The binder covers a largely hydrophobic surface, formed by strands and a neighbouring helix, on small nuclear ribonucleoprotein E from Saccharomyces cerevisiae.

Target sequence: MSNKVKTKAMVPPINCIFNFLQQQTPVTIWLFEQIGIRIKGKIVGFDEFMNVVIDEAVEIPVNSADGKEDVEKGTPLGKILLKGDNITLITSAD

Starting minibinder, 77 residues: QLLRPLPVLAVPYDRDETEIYRLRFRADDDSLVDAEVEVTPSELTIRVAGRTRVFPADDFPEGEIIVIVLPPPREVQ

This is the structural model for those sequences.
């Protein structure tokens, strides 16, 4: 068996998001249908709809040729609100 | 609107394995929604209510917790 398939009980994800907020972890937000950009910043607020407030937000273009973030071409956005229906992934930033 | 958390999944990334996470949640309109998240070394696939989305996964750090937001409650009806 070269592939392992796992089925897990739901992890309480609110604790993970709260930890990002509490520890001021820089995060990367992957958007629902917008694959050409990602948002980096710090979560400073969220609600039950996963609307999140990102402080020090930067819009980072993703190069379609190699799939890499062009961090040097980032556009500072300041403090923004991202609606939960536009968010798919939240990961820690590189 | 009900006071329910958004249906969100938190999963660890494993660079060498394929992992499948299944959950069922109740949307605010009382409908039951099945979701499946498949994480391979190269791709993260989200299946919710017959919709499929695929994301590249090859840059995730080993062991990193990935927070995955499933369809928001007001998408139904």
């Amino acid at each position: 068996m070269s592939n392992k398939v796992k089925t897990k009980a739901m992890v309480p994800p609110i604790n993970c998001i709260f930890n990002f907020l509490q520890q001021q972890t820089p995060v990367t937000i992957w958007l629902f249908e917008q694959i050409g950009i990602r948002i980096k910043g710090k979560i400073v607020g969220f609600d039950e709809f996963m609307n999140v407030v990102i402080d020090e937000a930067v819009e980072i273009p993703v190069n379609s040729a190699d799939g890499k973030e062009d961090v040097e071409k980032g556009t500072p956005l300041g403090k923004i609100l991202l609606k939960g229906d536009n968010i798919t992934l939240i990961t820690s930033a590189d | 609107q009900l006071l329910r958390p958004l249906p969100v999944l938190a999963v660890p990334y494993d660079r060498d394995e394929t992992e499948i996470y299944r959950l069922r949640f109740r949307a605010d309109d009382d409908s039951l929604v099945d979701a499946e998240v498949e994480v391979t070394p190269s791709e993260l696939t989200i299946r919710v209510a017959g919709r499929t989305r695929v994301f590249p996964a090859d840059d995730f750090p080993e062991g990193e917790i990935i927070v995955i937001v499933l369809p928001p409650p007001r998408e139904v009806q």

All structures and binding outcomes here, however believable, are computed rather than measured. Each round edits the baseline, the best binder so far.

What is the expected binding outcome of p.Gln1Phe, p.Glu17Asp and p.Ile20Trp? The first two alter loop residues with no steady target contact, while Ile20, in binder strand 2, grazes target residues 6 to 8.

Binding is predicted to diminish, so the edits are dropped. Binder Asp17 forms a salt bridge with target Lys6, and Trp20 rests on target Val5. These gains do not explain the decline.

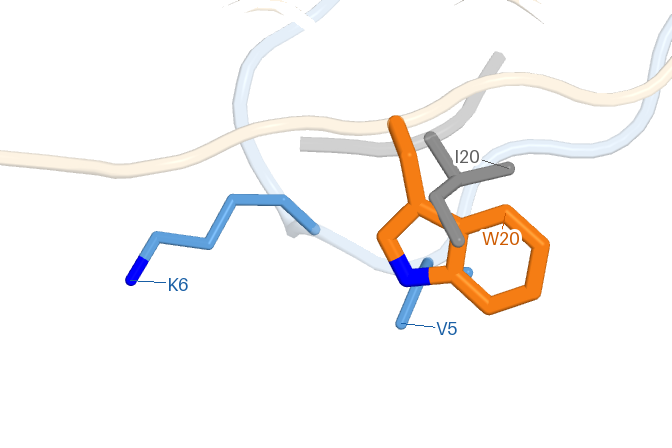
Edit p.Ile20Trp beside target Val5 and Lys6, with the old side chain gray, the new one orange and target residues blue. Each close-up shows one of several predicted models, with close polar atoms joined by dashes; the text follows the consensus of the predictions, so the two can differ.

Would p.Pro12Ser, p.Phe55Asn and p.Val67Ile make predicted binding worse or better? Pro12 brushes target Lys8; Phe55, in strand 5, covers target Trp30, Thr88 and Leu89; Val67, in strand 6, meets target Ile17 and Ile90.

Neither, and the baseline stays. In a shifted pose, Ile67 adds target Cys16 and Phe20, while Asn55 keeps only target Trp30. Hydrophobic contact gained at one site may offset that lost at the other.

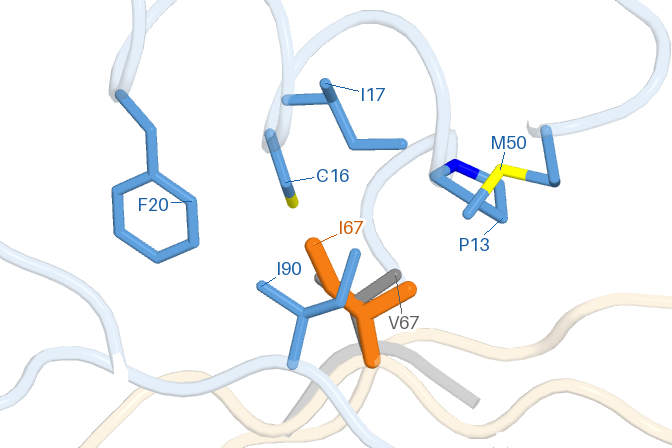
Edit p.Val67Ile among target Cys16, Ile17, Phe20 and Ile90.

Is p.Phe60Ile with p.Ile65Val a predicted upgrade over the baseline? The binder's loop residue Phe60 lies against target Trp30 and Thr91, and its Ile65, in strand 6, against target Cys16.

No, it is a downgrade. Val65 keeps its partner, but Ile60 hardly reaches target Trp30, which binder Pro56 also releases. Uncovering that aromatic ring may be the cost in this pose.

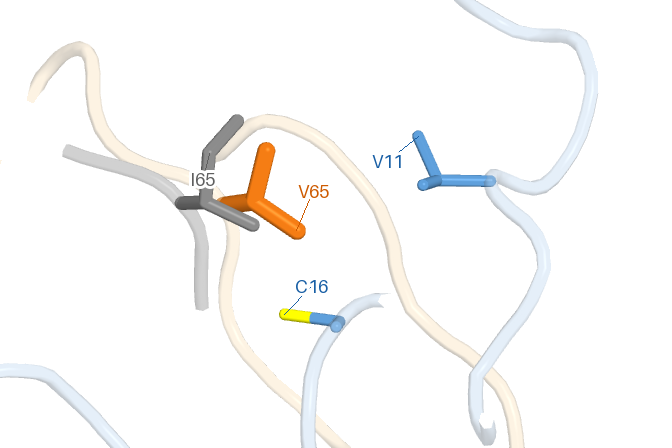
Edit p.Ile65Val near target Val11 and Cys16.

For modelled binding, is the variant with p.Thr18Asp, p.Thr45Val and p.Pro71Leu an upgrade or a downgrade? Thr45 sits in binder strand 4 and the others in loops, none steadily touching the target.

Probably a downgrade, so it is set aside. Only Asp18 reaches the target, faintly, at its Asn3 and Lys4. The pose shifts, bringing binder Arg4 near the likewise positive target Lys83 and parting binder Pro56 from target Trp30. Either could hurt.

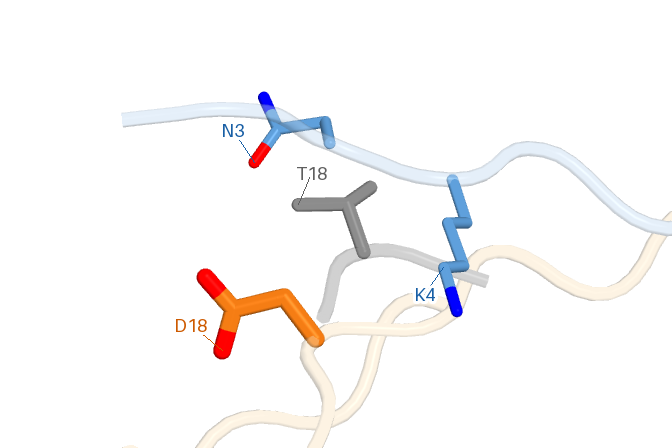
Edit p.Thr18Asp near target Asn3 and Lys4.

What binding outcome is expected from p.Leu6Gly, p.Val69Ile and p.Leu70His? Leu6, in strand 1, touches target Phe49. Val69 contacts target Met50, Ile87 and Thr88, pairing backbones with the last, while binder loop residue Leu70 has no steady partner.

Binding is predicted to improve, and all three edits enter the baseline. His70 lies against target Phe32 and Asp85 and hydrogen-bonds to the backbone of target Ile87, while binder Gly6 and Ile69 make no lasting contact. Strand 6 slips by one residue, so binder Ile66 and Ile68 now pair with target Ile90 and Thr88. Histidine's polar ring plausibly suits its mixed aromatic and polar site, but no edit is tested alone.

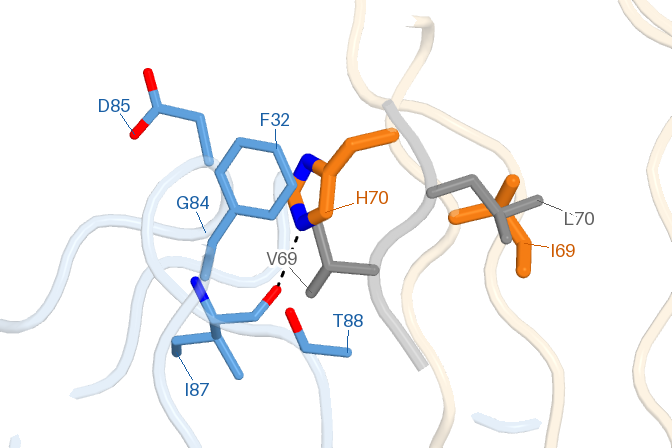
Edits p.Leu70His and p.Val69Ile near target Phe32, Asp85 and Ile87, with the old binder overlaid on the new pose.

Would p.Leu44Ile, p.Ile46Leu and p.Ile66Met leave computed binding worse or better? In binder strand 4, Leu44 touches target Leu89, and Ile46 skims target Thr88 and Leu89. Ile66 nestles among target Cys16, Ile17, Phe20 and Ile90.

Worse, so the baseline holds. The strand 4 contacts change little. Met66 additionally reaches target Pro13 and Met50, but the pose moves and binder Ala10 leaves target Pro13. Long, flexible methionine may fit less neatly than isoleucine, though the other edits could also be responsible.

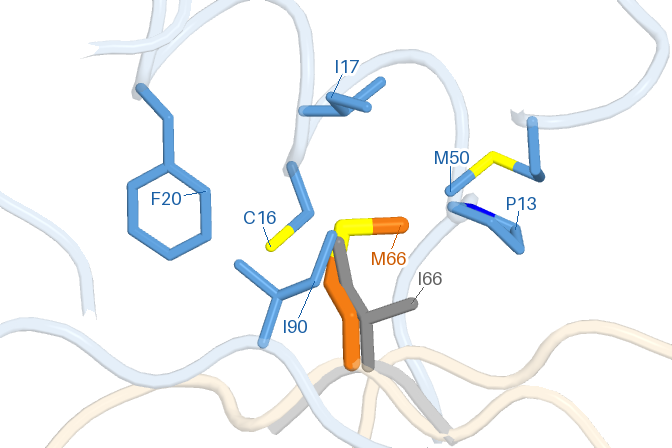
Edit p.Ile66Met among target Pro13, Cys16, Ile17, Phe20, Met50 and Ile90.

Are p.Pro41Leu and p.Val67Ser together an upgrade for predicted binding? Pro41 is in a binder loop without steady contact, and Val67 now leans on target Leu89.

No, they are a large downgrade and are discarded. The binder cannot be placed reliably, so there are no contacts to interpret. Serine may undermine strand 6, being polar and less strand-forming than valine, or losing proline may loosen the fold.

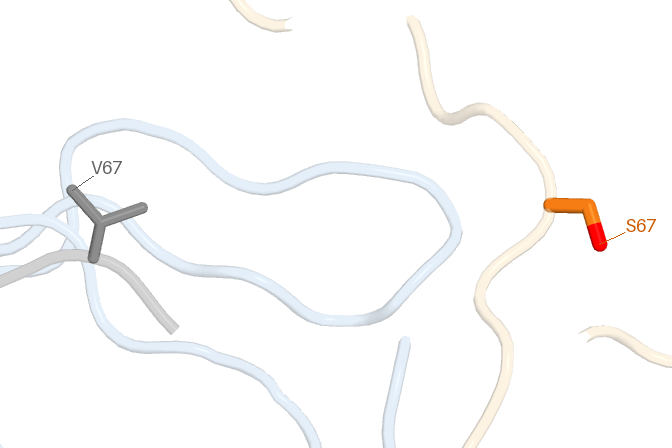
Edit p.Val67Ser, with the old binder overlaid on the new pose and no target residue near enough to draw.

Do p.Leu9Ile, p.Asp16Arg and p.Ile68Val upgrade or downgrade expected binding? Leu9, in strand 1, touches target Met10; the binder's loop residue Asp16 has no steady partner; Ile68 contacts target Met50, Ile87 and Thr88.

Neither; this sideways move is not kept. Ile9 only grazes target Pro13, and Val68 loses target Met50 but keeps its backbone pairing, which may matter more than one methyl group.

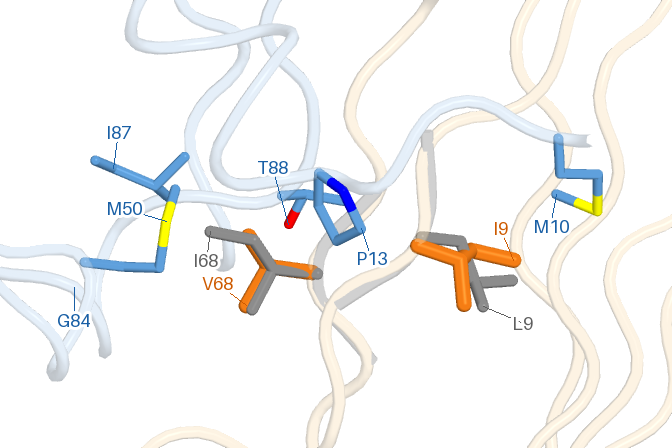
Edits p.Ile68Val and p.Leu9Ile with target Met10, Pro13, Met50, Ile87 and Thr88.

What is the predicted effect of p.Val8Leu, p.Asp59Ser and p.Ile68Phe? Val8, in strand 1, sits on target Pro13 and Met50, loop residue Asp59 brushes target Lys68, and binder Ile68 lies against target Met50, Ile87 and Thr88.

Modelled binding is essentially unchanged, and the baseline stands. Leu8 keeps the same partners and Ser59 has none. Phe68 trades target Met50 for Gly84 and Ile90 with its backbone bond intact, suggesting room for different hydrophobic shapes.

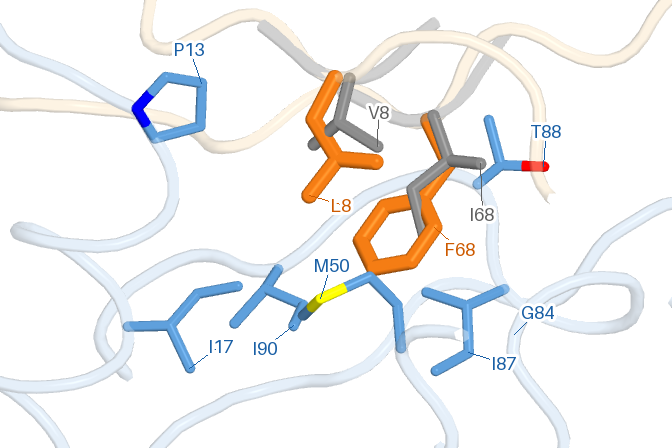
Edits p.Ile68Phe and p.Val8Leu with target Pro13, Met50, Gly84, Ile87 and Ile90.

Would p.Asp59Gln and p.Phe60Ile make modelled binding worse or better? In this binder loop, Asp59 scarcely meets target Lys68, while Phe60 covers target Trp30 and Thr91.

Slightly better, and both are carried forward. Gln59 rests on target Trp30 and hydrogen-bonds to target Arg38 and the backbone of target Gly67, probably helped by its longer reach and an amide that both donates and accepts. Unlike in round 3, Ile60 retains both partners, so its fit seems to depend on pose and neighbours.

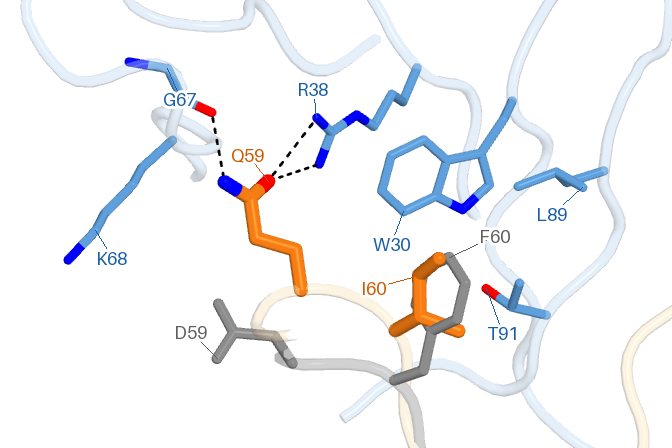
Edits p.Phe60Ile and p.Asp59Gln with target Trp30, Arg38, Gly67 and Thr91.

Is the set p.Leu9Ile, p.Ile68Val and p.Pro71Ala a predicted upgrade on this baseline? Leu9 now just skims target Pro13, Ile68 touches target Met50 and Ile87, and binder Pro71 has no steady contact.

No, it is a sideways move and is left behind. Val68 adds contact with target Thr88, while binder Ile9 and Ala71 stay peripheral. The swaps may be too mild to matter.

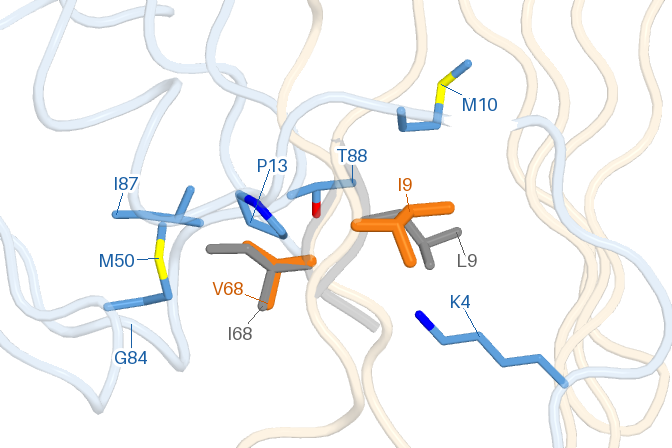
Edits p.Ile68Val and p.Leu9Ile with target Lys4, Pro13, Met50, Ile87 and Thr88.

For computed binding, are p.Val8Pro, p.Asp16Arg and p.Ile68Val an upgrade or a downgrade? Val8 meets target Pro13 and Met50, Ile68 meets target Met50 and Ile87, and binder Asp16 is unengaged.

Neither, so the baseline remains. Pro8 preserves valine's contacts, Arg16 finds no partner, and Val68 gives up target Met50 while staying paired with target Thr88. Binder position 8 appears to accept various nonpolar residues.

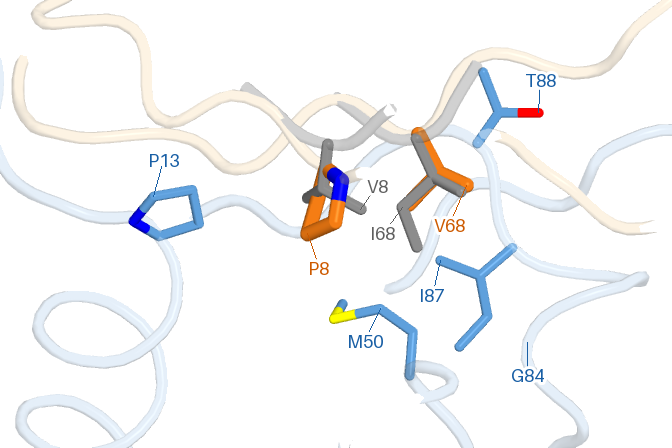
Edits p.Ile68Val and p.Val8Pro with target Pro13, Met50, Ile87 and Thr88.

What outcome is expected of p.Pro7Ala, p.Leu9Ile, p.Val54Thr and p.Ile68Val? Binder strand residues Pro7 and Val54 lack steady contacts, Leu9 grazes target Pro13, and Ile68 touches target Met50 and Ile87.

Predicted binding stays about the same, and nothing is carried forward. Ile9 gains target Met10 as Val68 exchanges target Met50 for Thr88, perhaps an even trade. Binder Ala7 and Thr54 stay out of the interface.

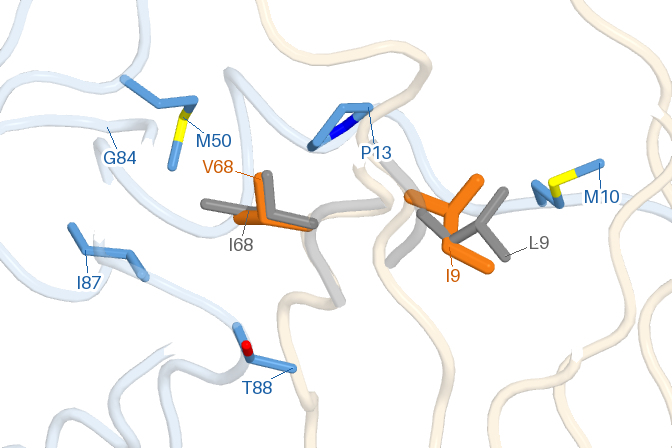
Edits p.Ile68Val and p.Leu9Ile with target Met10, Met50, Ile87 and Thr88.

Would p.Leu9Ile, p.Tyr13Leu, p.Glu64Pro and p.Ile68Val make predicted binding worse or better? Binder Leu9 and Ile68 start as in the previous round, loop residue Tyr13 has no steady partner, and Glu64, in strand 6, brushes target Cys16 and Phe20.

Slightly better, and all four are kept. Pro64 settles on target Cys16, Ile9 on target Met10, and Val68 on target Met50, Ile87 and Thr88. Binder Glu19 gains a salt bridge with target Lys6. Since the edits at 9 and 68 recur in neutral rounds, nonpolar proline beside the target's hydrophobic helix face is a plausible contributor, though it is not separated from binder Leu13, which makes no steady contact.

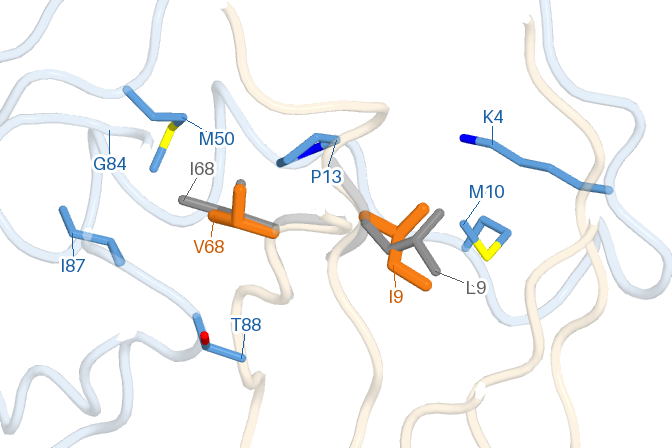
Edits p.Ile68Val and p.Leu9Ile with target Met10, Pro13, Met50, Ile87 and Thr88.

The best design combines rounds 5, 10 and 14 and is predicted to bind far better than the start: QLLRPGPVIAVPLDRDETEIYRLRFRADDDSLVDAEVEVTPSELTIRVAGRTRVFPADQIPEGPIIVVIHPPPREVQ

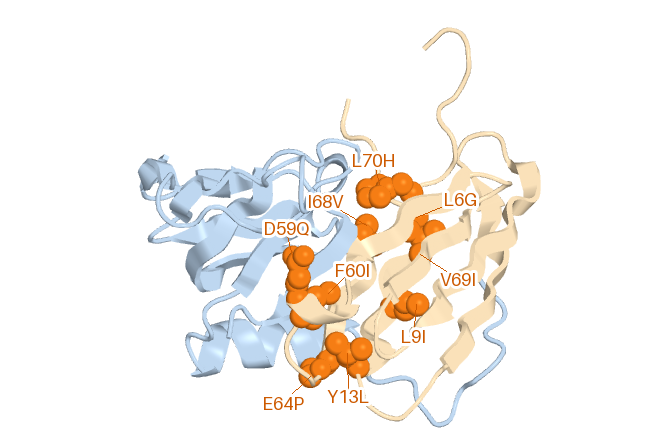
The whole final complex, target pale blue and binder pale orange, with side chains that differ from the start as orange spheres.

The predictions favor a binder strand whose positions 66 and 68 pair backbones with target Ile90 and Thr88. It carries isoleucine at 66 against the target helix and branched hydrophobic residues at 65 and 67 over target Leu89, while 68 tolerates several nonpolar sizes. Hydrophobic binder residues 55, 56 and 60 cover target Trp30, and nonpolar residues at 8 to 10 and 64 meet the region around target Pro13 and Cys16. At the edges, the favored design makes hydrogen bonds through its Gln59 and His70.

Edits to avoid, though each is seen only alongside others, include serine at 67 with leucine at 41, methionine at 66, and changes that uncover target Trp30. Extra contacts with the target's N-terminal tail do not by themselves promise better predicted binding.